# A nanobody against the flagellar chaperone FliS

The surface this nanobody covers is mostly helical, with leucines and other nonpolar side chains bordered by acidic residues and short loops. It belongs to the flagellar secretion chaperone FliS from Rhodospirillales.

Target sequence: MAMDATPLRSEELLSLPPSRLVVTLYDETIGALRASIQAIHRKDIEARCNAVNSASELLATLYLCLDHEQGGEVADNLGRLYSFLIPRLQRINVYNDVETAEDAIRLLLPLRDSWHELDRQIEAGSPVSPAA

Starting nanobody: QVKLQESGGGLVQPGGSLRLSCASSVPILSFLPMGWYRQAPGKQRELVAGIIYLGRIGYADSVKGRFTISRDDAKNTVFLQMNSLTTEDTAVYYCNAARLRSGGVAEYWGQGTQVTVSS

Every structure and binding outcome here is a computed prediction, untested by experiment. Residues are numbered sequentially along each chain, without an antibody numbering scheme. Mutations are always in the nanobody, and each variant is compared with the working design, the best one so far.

## CDR1 and CDR2 along the target's early helices

We begin in CDR1 with Leu29Ile, which is predicted to bind about as tightly as the start. Leucine only grazes the target's Leu64 and Cys65, while isoleucine settles against Leu64. Elsewhere, contacts come and go, and the binder's Tyr53 loses its hydrogen bond to the target's Glu28. There is no net benefit, so Leu29 stays.

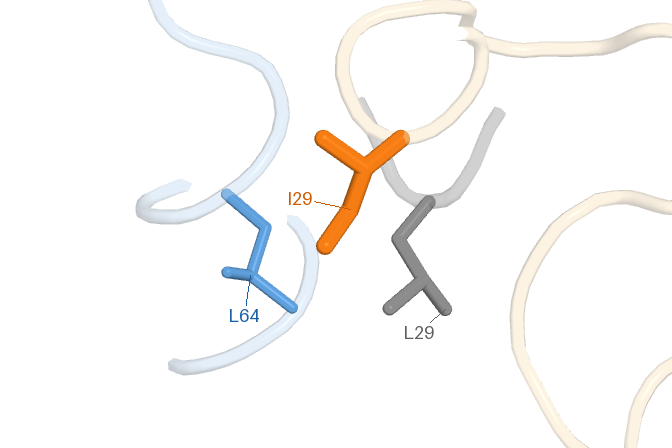
Leu29Ile beside the target's Leu64, with the old side chain gray, the new one orange and target residues blue. Only one of the repeated predictions is pictured each time, with dashes for its possible hydrogen bonds; the description keeps to bonds found in a majority of the models.

Ile52Leu, in CDR2, is predicted to bind more tightly. Isoleucine rests on the target's Leu13 and Leu14; leucine keeps both and reaches Ser10 and Leu21 too. The binder's Tyr59 also gains a backbone hydrogen bond with the target's Glu11. Moving the branch one carbon outward probably fits this nonpolar patch better. This becomes the working design.

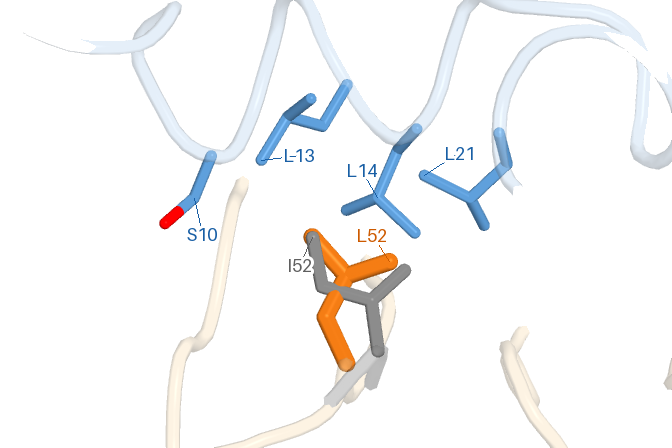
Ile52Leu with the target's Ser10, Leu13, Leu14 and Leu21.

Phe31Arg + Gly58Ala, spanning CDR1 and CDR2, is predicted to bind far more weakly, and no reliable complex emerges. Phe31 originally brushes the target's Cys65, and Gly58 lies near its Ser10, Glu11 and Leu14. The new charge or the extra methyl group could be responsible, but this pair cannot tell us which.

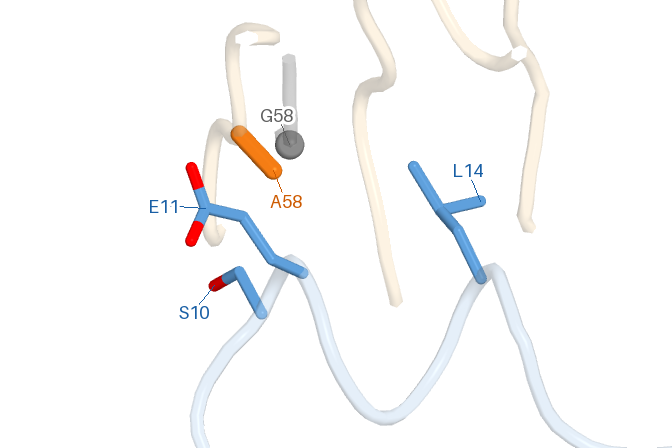
Gly58Ala with the target's Ser10, Glu11 and Leu14.

With Leu32His + Val105Met, in CDR1 and CDR3, the model predicts weaker binding. Leu32 touches the target's Leu21, Val22 and Cys65, whereas histidine keeps Cys65 and shifts to Thr61. Methionine keeps the target's Pro18 but exchanges Ser19 for Val22. A polar ring may suit the greasy patch poorly, though either mutation could carry the cost.

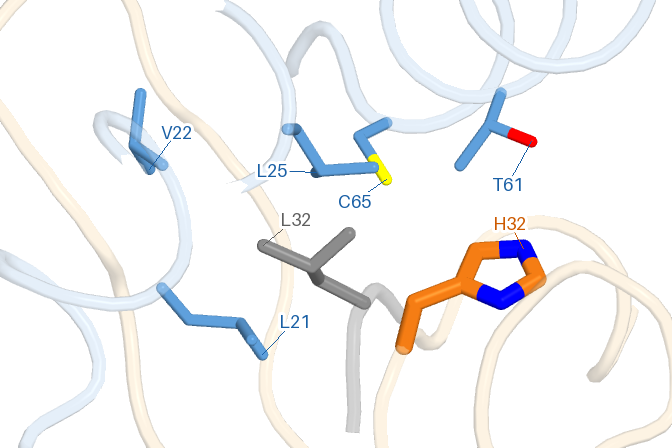
Leu32His with the target's Leu21, Val22, Leu25, Thr61 and Cys65.

Leu32Ile + Tyr59Lys leaves predicted binding essentially unchanged. Isoleucine stays on the target's Leu21 and Cys65 and trades Val22 for Leu25, preserving nonpolar packing. In CDR2, Lys59 loses the backbone hydrogen bond and hardly meets the target's Glu11, so the opposite charges form no salt bridge. Neither mutation is kept.

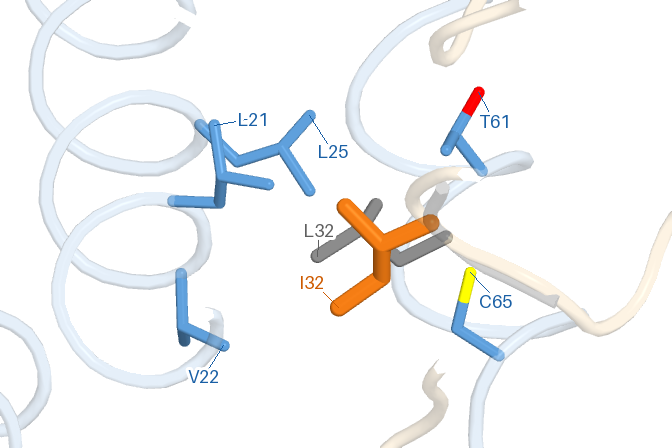
Leu32Ile with the target's Leu21, Val22, Leu25, Thr61 and Cys65.

The CDR2 pair Leu52Val + Tyr53Phe is predicted to bind more weakly. The shorter valine gives up the target's Ser10 and Leu21. Phenylalanine stays against its Leu25, Glu28 and Leu58 and picks up Leu13, but leaves Leu21 and Thr61 and has no hydroxyl to offer Glu28. That hydrogen bond also vanished with Leu29Ile at no net cost, so we should be wary of blaming it alone.

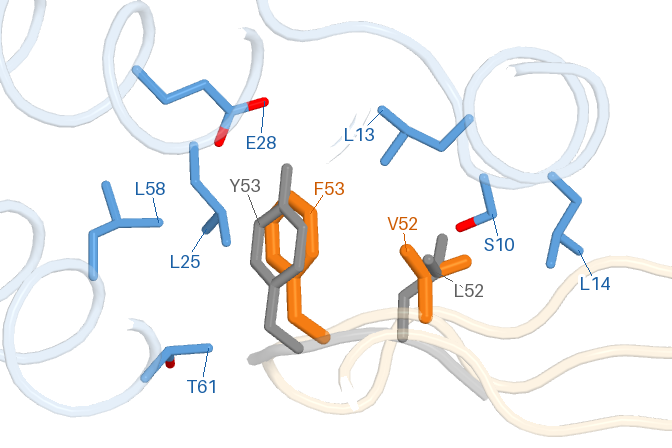
Leu52Val + Tyr53Phe with the target's Ser10, Leu13, Leu14, Leu25, Glu28, Leu58 and Thr61.

## CDR3 and CDR1 around the target's Cys65

Arg99Lys + Ser102Val, both in CDR3, is predicted to bind about as well as the working design. Lysine loses arginine's salt bridge to the target's Asp67. Valine lies against the target's Gly71, Val74 and Ala75, where serine only skims Gly72 and Val74. The loss and gain may cancel, or both may be minor; the working design stands.

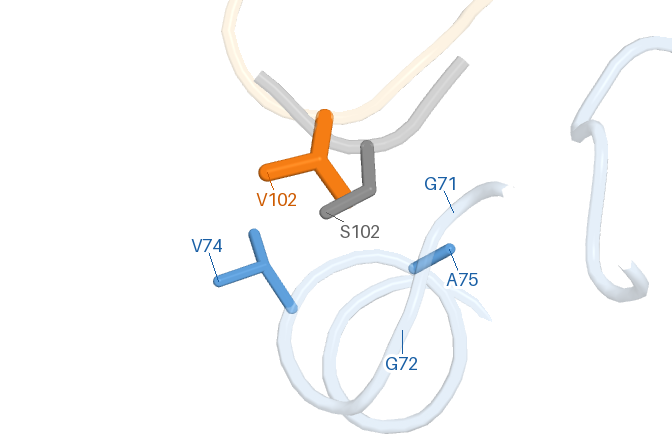
Ser102Val with the target's Gly71, Gly72, Val74 and Ala75.

Back in CDR1, Leu29Tyr + Leu32Pro is predicted to bind much more weakly, with no trustworthy placement on the target. Leu32's contacts with the target's Leu21, Val22 and Cys65 are at stake, along with Leu29's light touch on Leu64 and Cys65. Proline may distort the loop, or tyrosine may be too bulky.

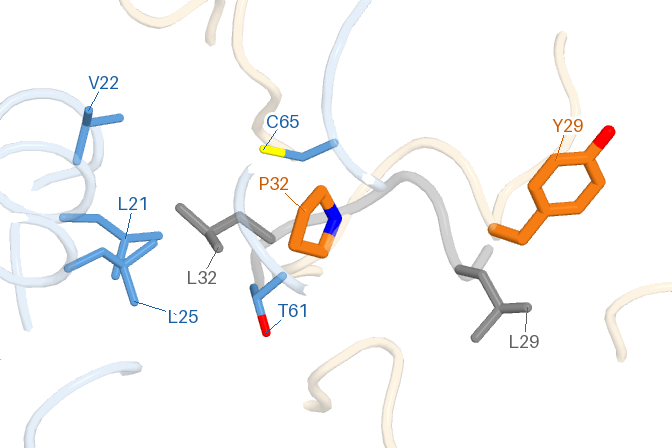
Leu32Pro + Leu29Tyr with the target's Leu21, Val22, Leu25, Thr61 and Cys65.

For Ser102Gly + Gly103Phe, in CDR3, the prediction is tighter binding. Position 102 remains in light contact. Gly103 scarcely reaches the target's Leu118, but phenylalanine nestles among its Val74, Leu78, Leu111, Ser114 and Trp115. Burying a ring there is a plausible gain, and the new glycine may help the loop turn, though neither is tested alone. Both enter the working design.

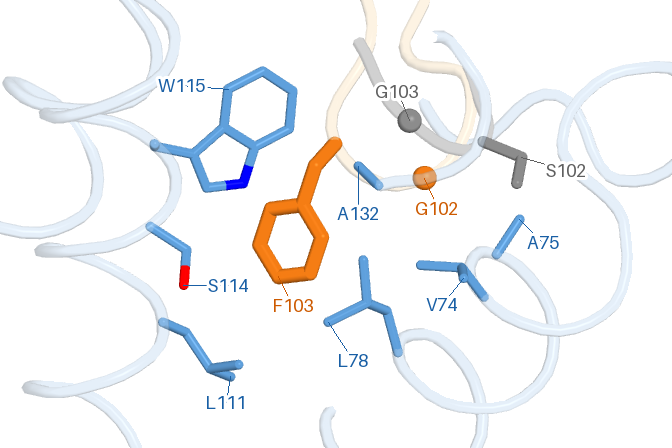
Ser102Gly + Gly103Phe with the target's Val74, Leu78, Leu111, Ser114 and Trp115.

Leu100Ile, also in CDR3, makes no real difference to predicted binding. Both side chains touch the target's Val22, Cys65, Leu66 and Trp115, and both residues pair their backbone with that of Cys65 and Asp67. Such hydrogen bonds need no particular side chain, which may explain the tolerance. Leu100 stays.

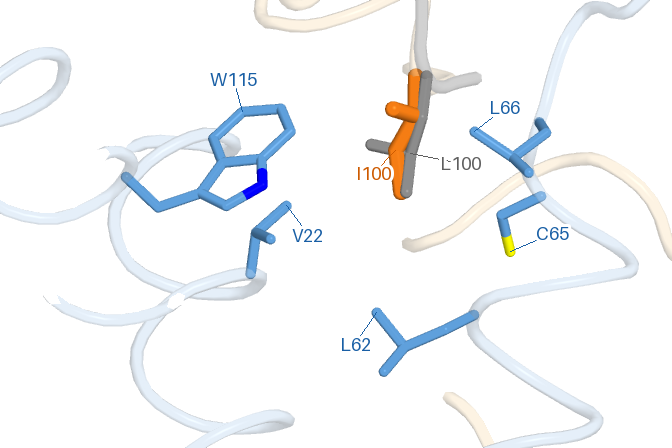
Leu100Ile with the target's Val22, Leu62, Cys65, Leu66 and Trp115.

## The CDR3 tip and the CDR2 flank

Phe103Pro is predicted to bind about as tightly as the working design. Of the ring's partners on the target, proline retains only Val74, and the binder's Val105 loses the target's Trp115. The contacts do not explain this result, which cautions against crediting the earlier gain to the ring alone. Phe103 remains.

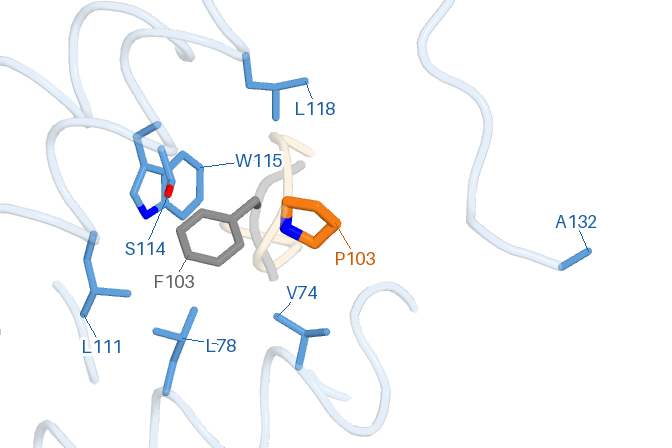
Phe103Pro with the target's Val74, Leu78, Leu111, Ser114 and Trp115.

Gly102Asp + Val105Leu is predicted to bind more weakly. Where glycine makes only glancing contact, aspartate hydrogen bonds to the target's backbone at Gly72 and Ala75. Leu105 keeps the target's Pro18 and gains Val22 but leaves Ser19 and Trp115, while the binder's Ala98 loses Pro18. Partly burying a charge may cost more than the new bonds return, or the larger residue at 105 may displace the loop.

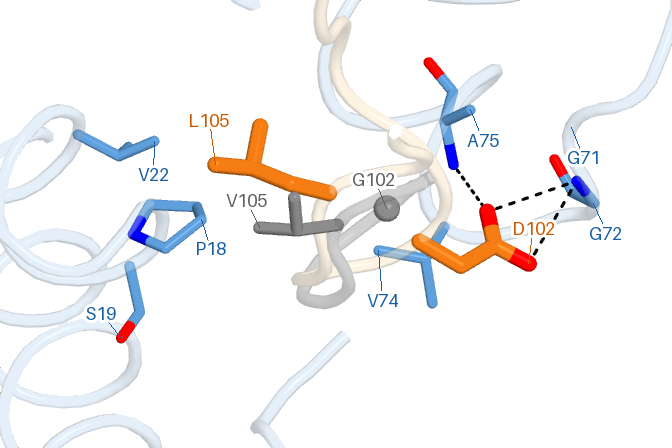
Gly102Asp + Val105Leu with the target's Pro18, Ser19, Val22, Gly72, Val74 and Ala75.

Predicted binding is also weaker for Leu54Tyr + Phe103Leu. In CDR2, tyrosine keeps the target's Glu57 but loses Leu58, and the neighboring Tyr53 no longer presses against the target's Glu28. In CDR3, leucine retains only the target's Trp115. Since proline is tolerated at 103, suspicion leans toward position 54, without proof.

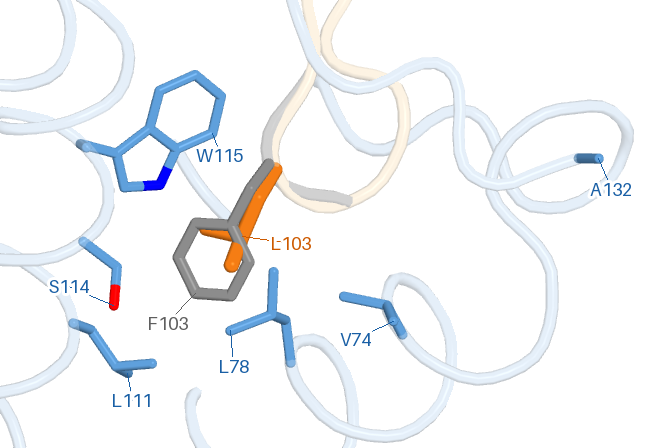
Phe103Leu with the target's Val74, Leu78, Leu111, Ser114 and Trp115.

Gly58Tyr, alone in CDR2, is predicted to bind far more weakly. Tyrosine makes fuller contact than glycine with the target's Glu11 and Leu14, yet the binder's Leu52 loses the target's Ser10. This spot may have no room for a side chain, or may need glycine's backbone freedom. Either reading also fits the earlier variant carrying Gly58Ala.

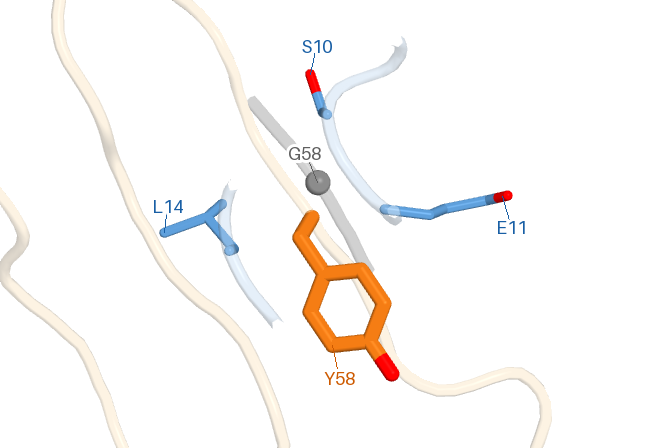
Gly58Tyr with the target's Ser10, Glu11 and Leu14.

Tyr59Asn + Phe103Val is predicted to bind on a par with the working design. Position 59 stays at the fringe of the target's Glu11, and valine keeps only Ser114 of the ring's partners. The binder's Arg99 regains its salt bridge to the target's Asp67, and its Ala106 meets the target's Gln70, perhaps compensating. Neither mutation is carried forward.

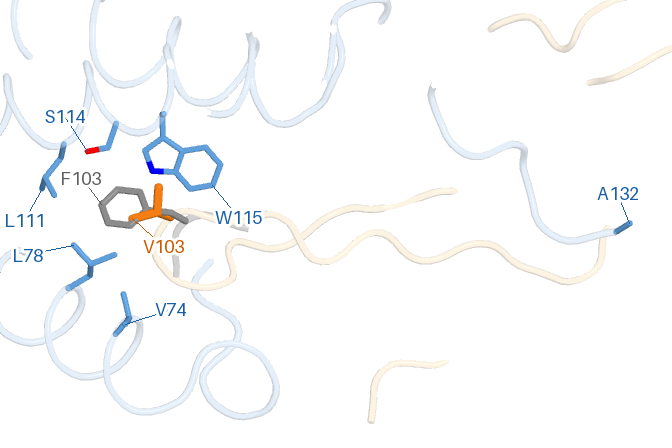
Phe103Val with the target's Val74, Leu78, Leu111, Ser114 and Trp115.

## The target's loop around Asp67

Ser30Val + Arg101Leu, in CDR1 and CDR3, is predicted to bind more tightly. Like serine, Val30 only brushes the target's Leu64 and Cys65. Leu101 keeps arginine's contacts with the target's Gln70 and Gly71 and adds Asp67. The binder's Arg99 now forms a salt bridge with Asp67 and a hydrogen bond to the backbone of the target's Leu66. Leucine may help seat CDR3 on this loop, though valine's share is unknown. Both are kept.

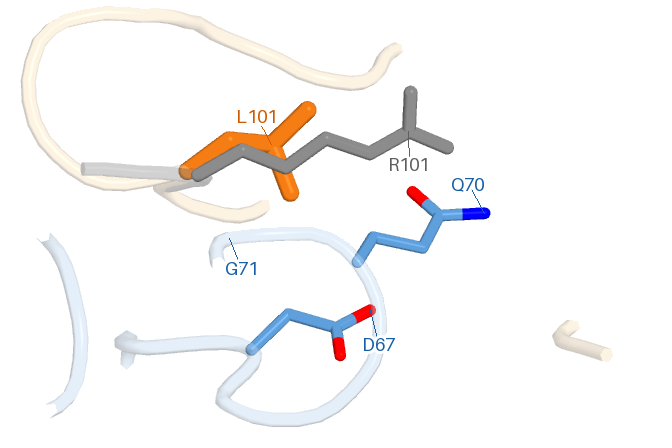
Arg101Leu with the target's Asp67, Gln70 and Gly71.

## The whole interface

The best design therefore carries Ser30Val + Ile52Leu + Arg101Leu + Ser102Gly + Gly103Phe. It is predicted to bind far more tightly than the start, with a confidently modelled interface.

Final nanobody: QVKLQESGGGLVQPGGSLRLSCASSVPILVFLPMGWYRQAPGKQRELVAGILYLGRIGYADSVKGRFTISRDDAKNTVFLQMNSLTTEDTAVYYCNAARLLGFGVAEYWGQGTQVTVSS

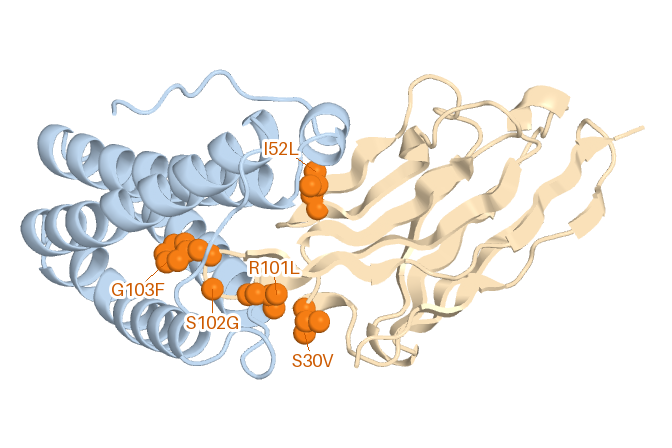
The final complex, with the target pale blue, the binder pale orange and side chains that differ from the start as orange spheres.

What does this target want? The predictions favor nonpolar coverage of its Leu13, Leu14, Leu21 and Leu25. In the binder, that means leucine at 52, the only gain traced to a single mutation, and leucine or isoleucine at 32. Beside them, Tyr53 and Leu54 cover the target's Leu58, while Tyr53 and Arg56 meet its Glu28.

In CDR3, the predictions favor leucine or isoleucine at 100, its backbone paired with the target's Cys65 and Asp67, flanked by Arg99 and Leu101. Gly102 with Phe103 suits the patch around the target's Val74 and Trp115, although proline or valine can replace the ring.

The clearest thing to avoid is replacing the binder's Gly58. Histidine or proline at 32, arginine at 31, tyrosine at 29 or 54, aspartate at 102 and larger residues at 105 are also suspect, as is Val52 with Phe53, but each appears only in combination.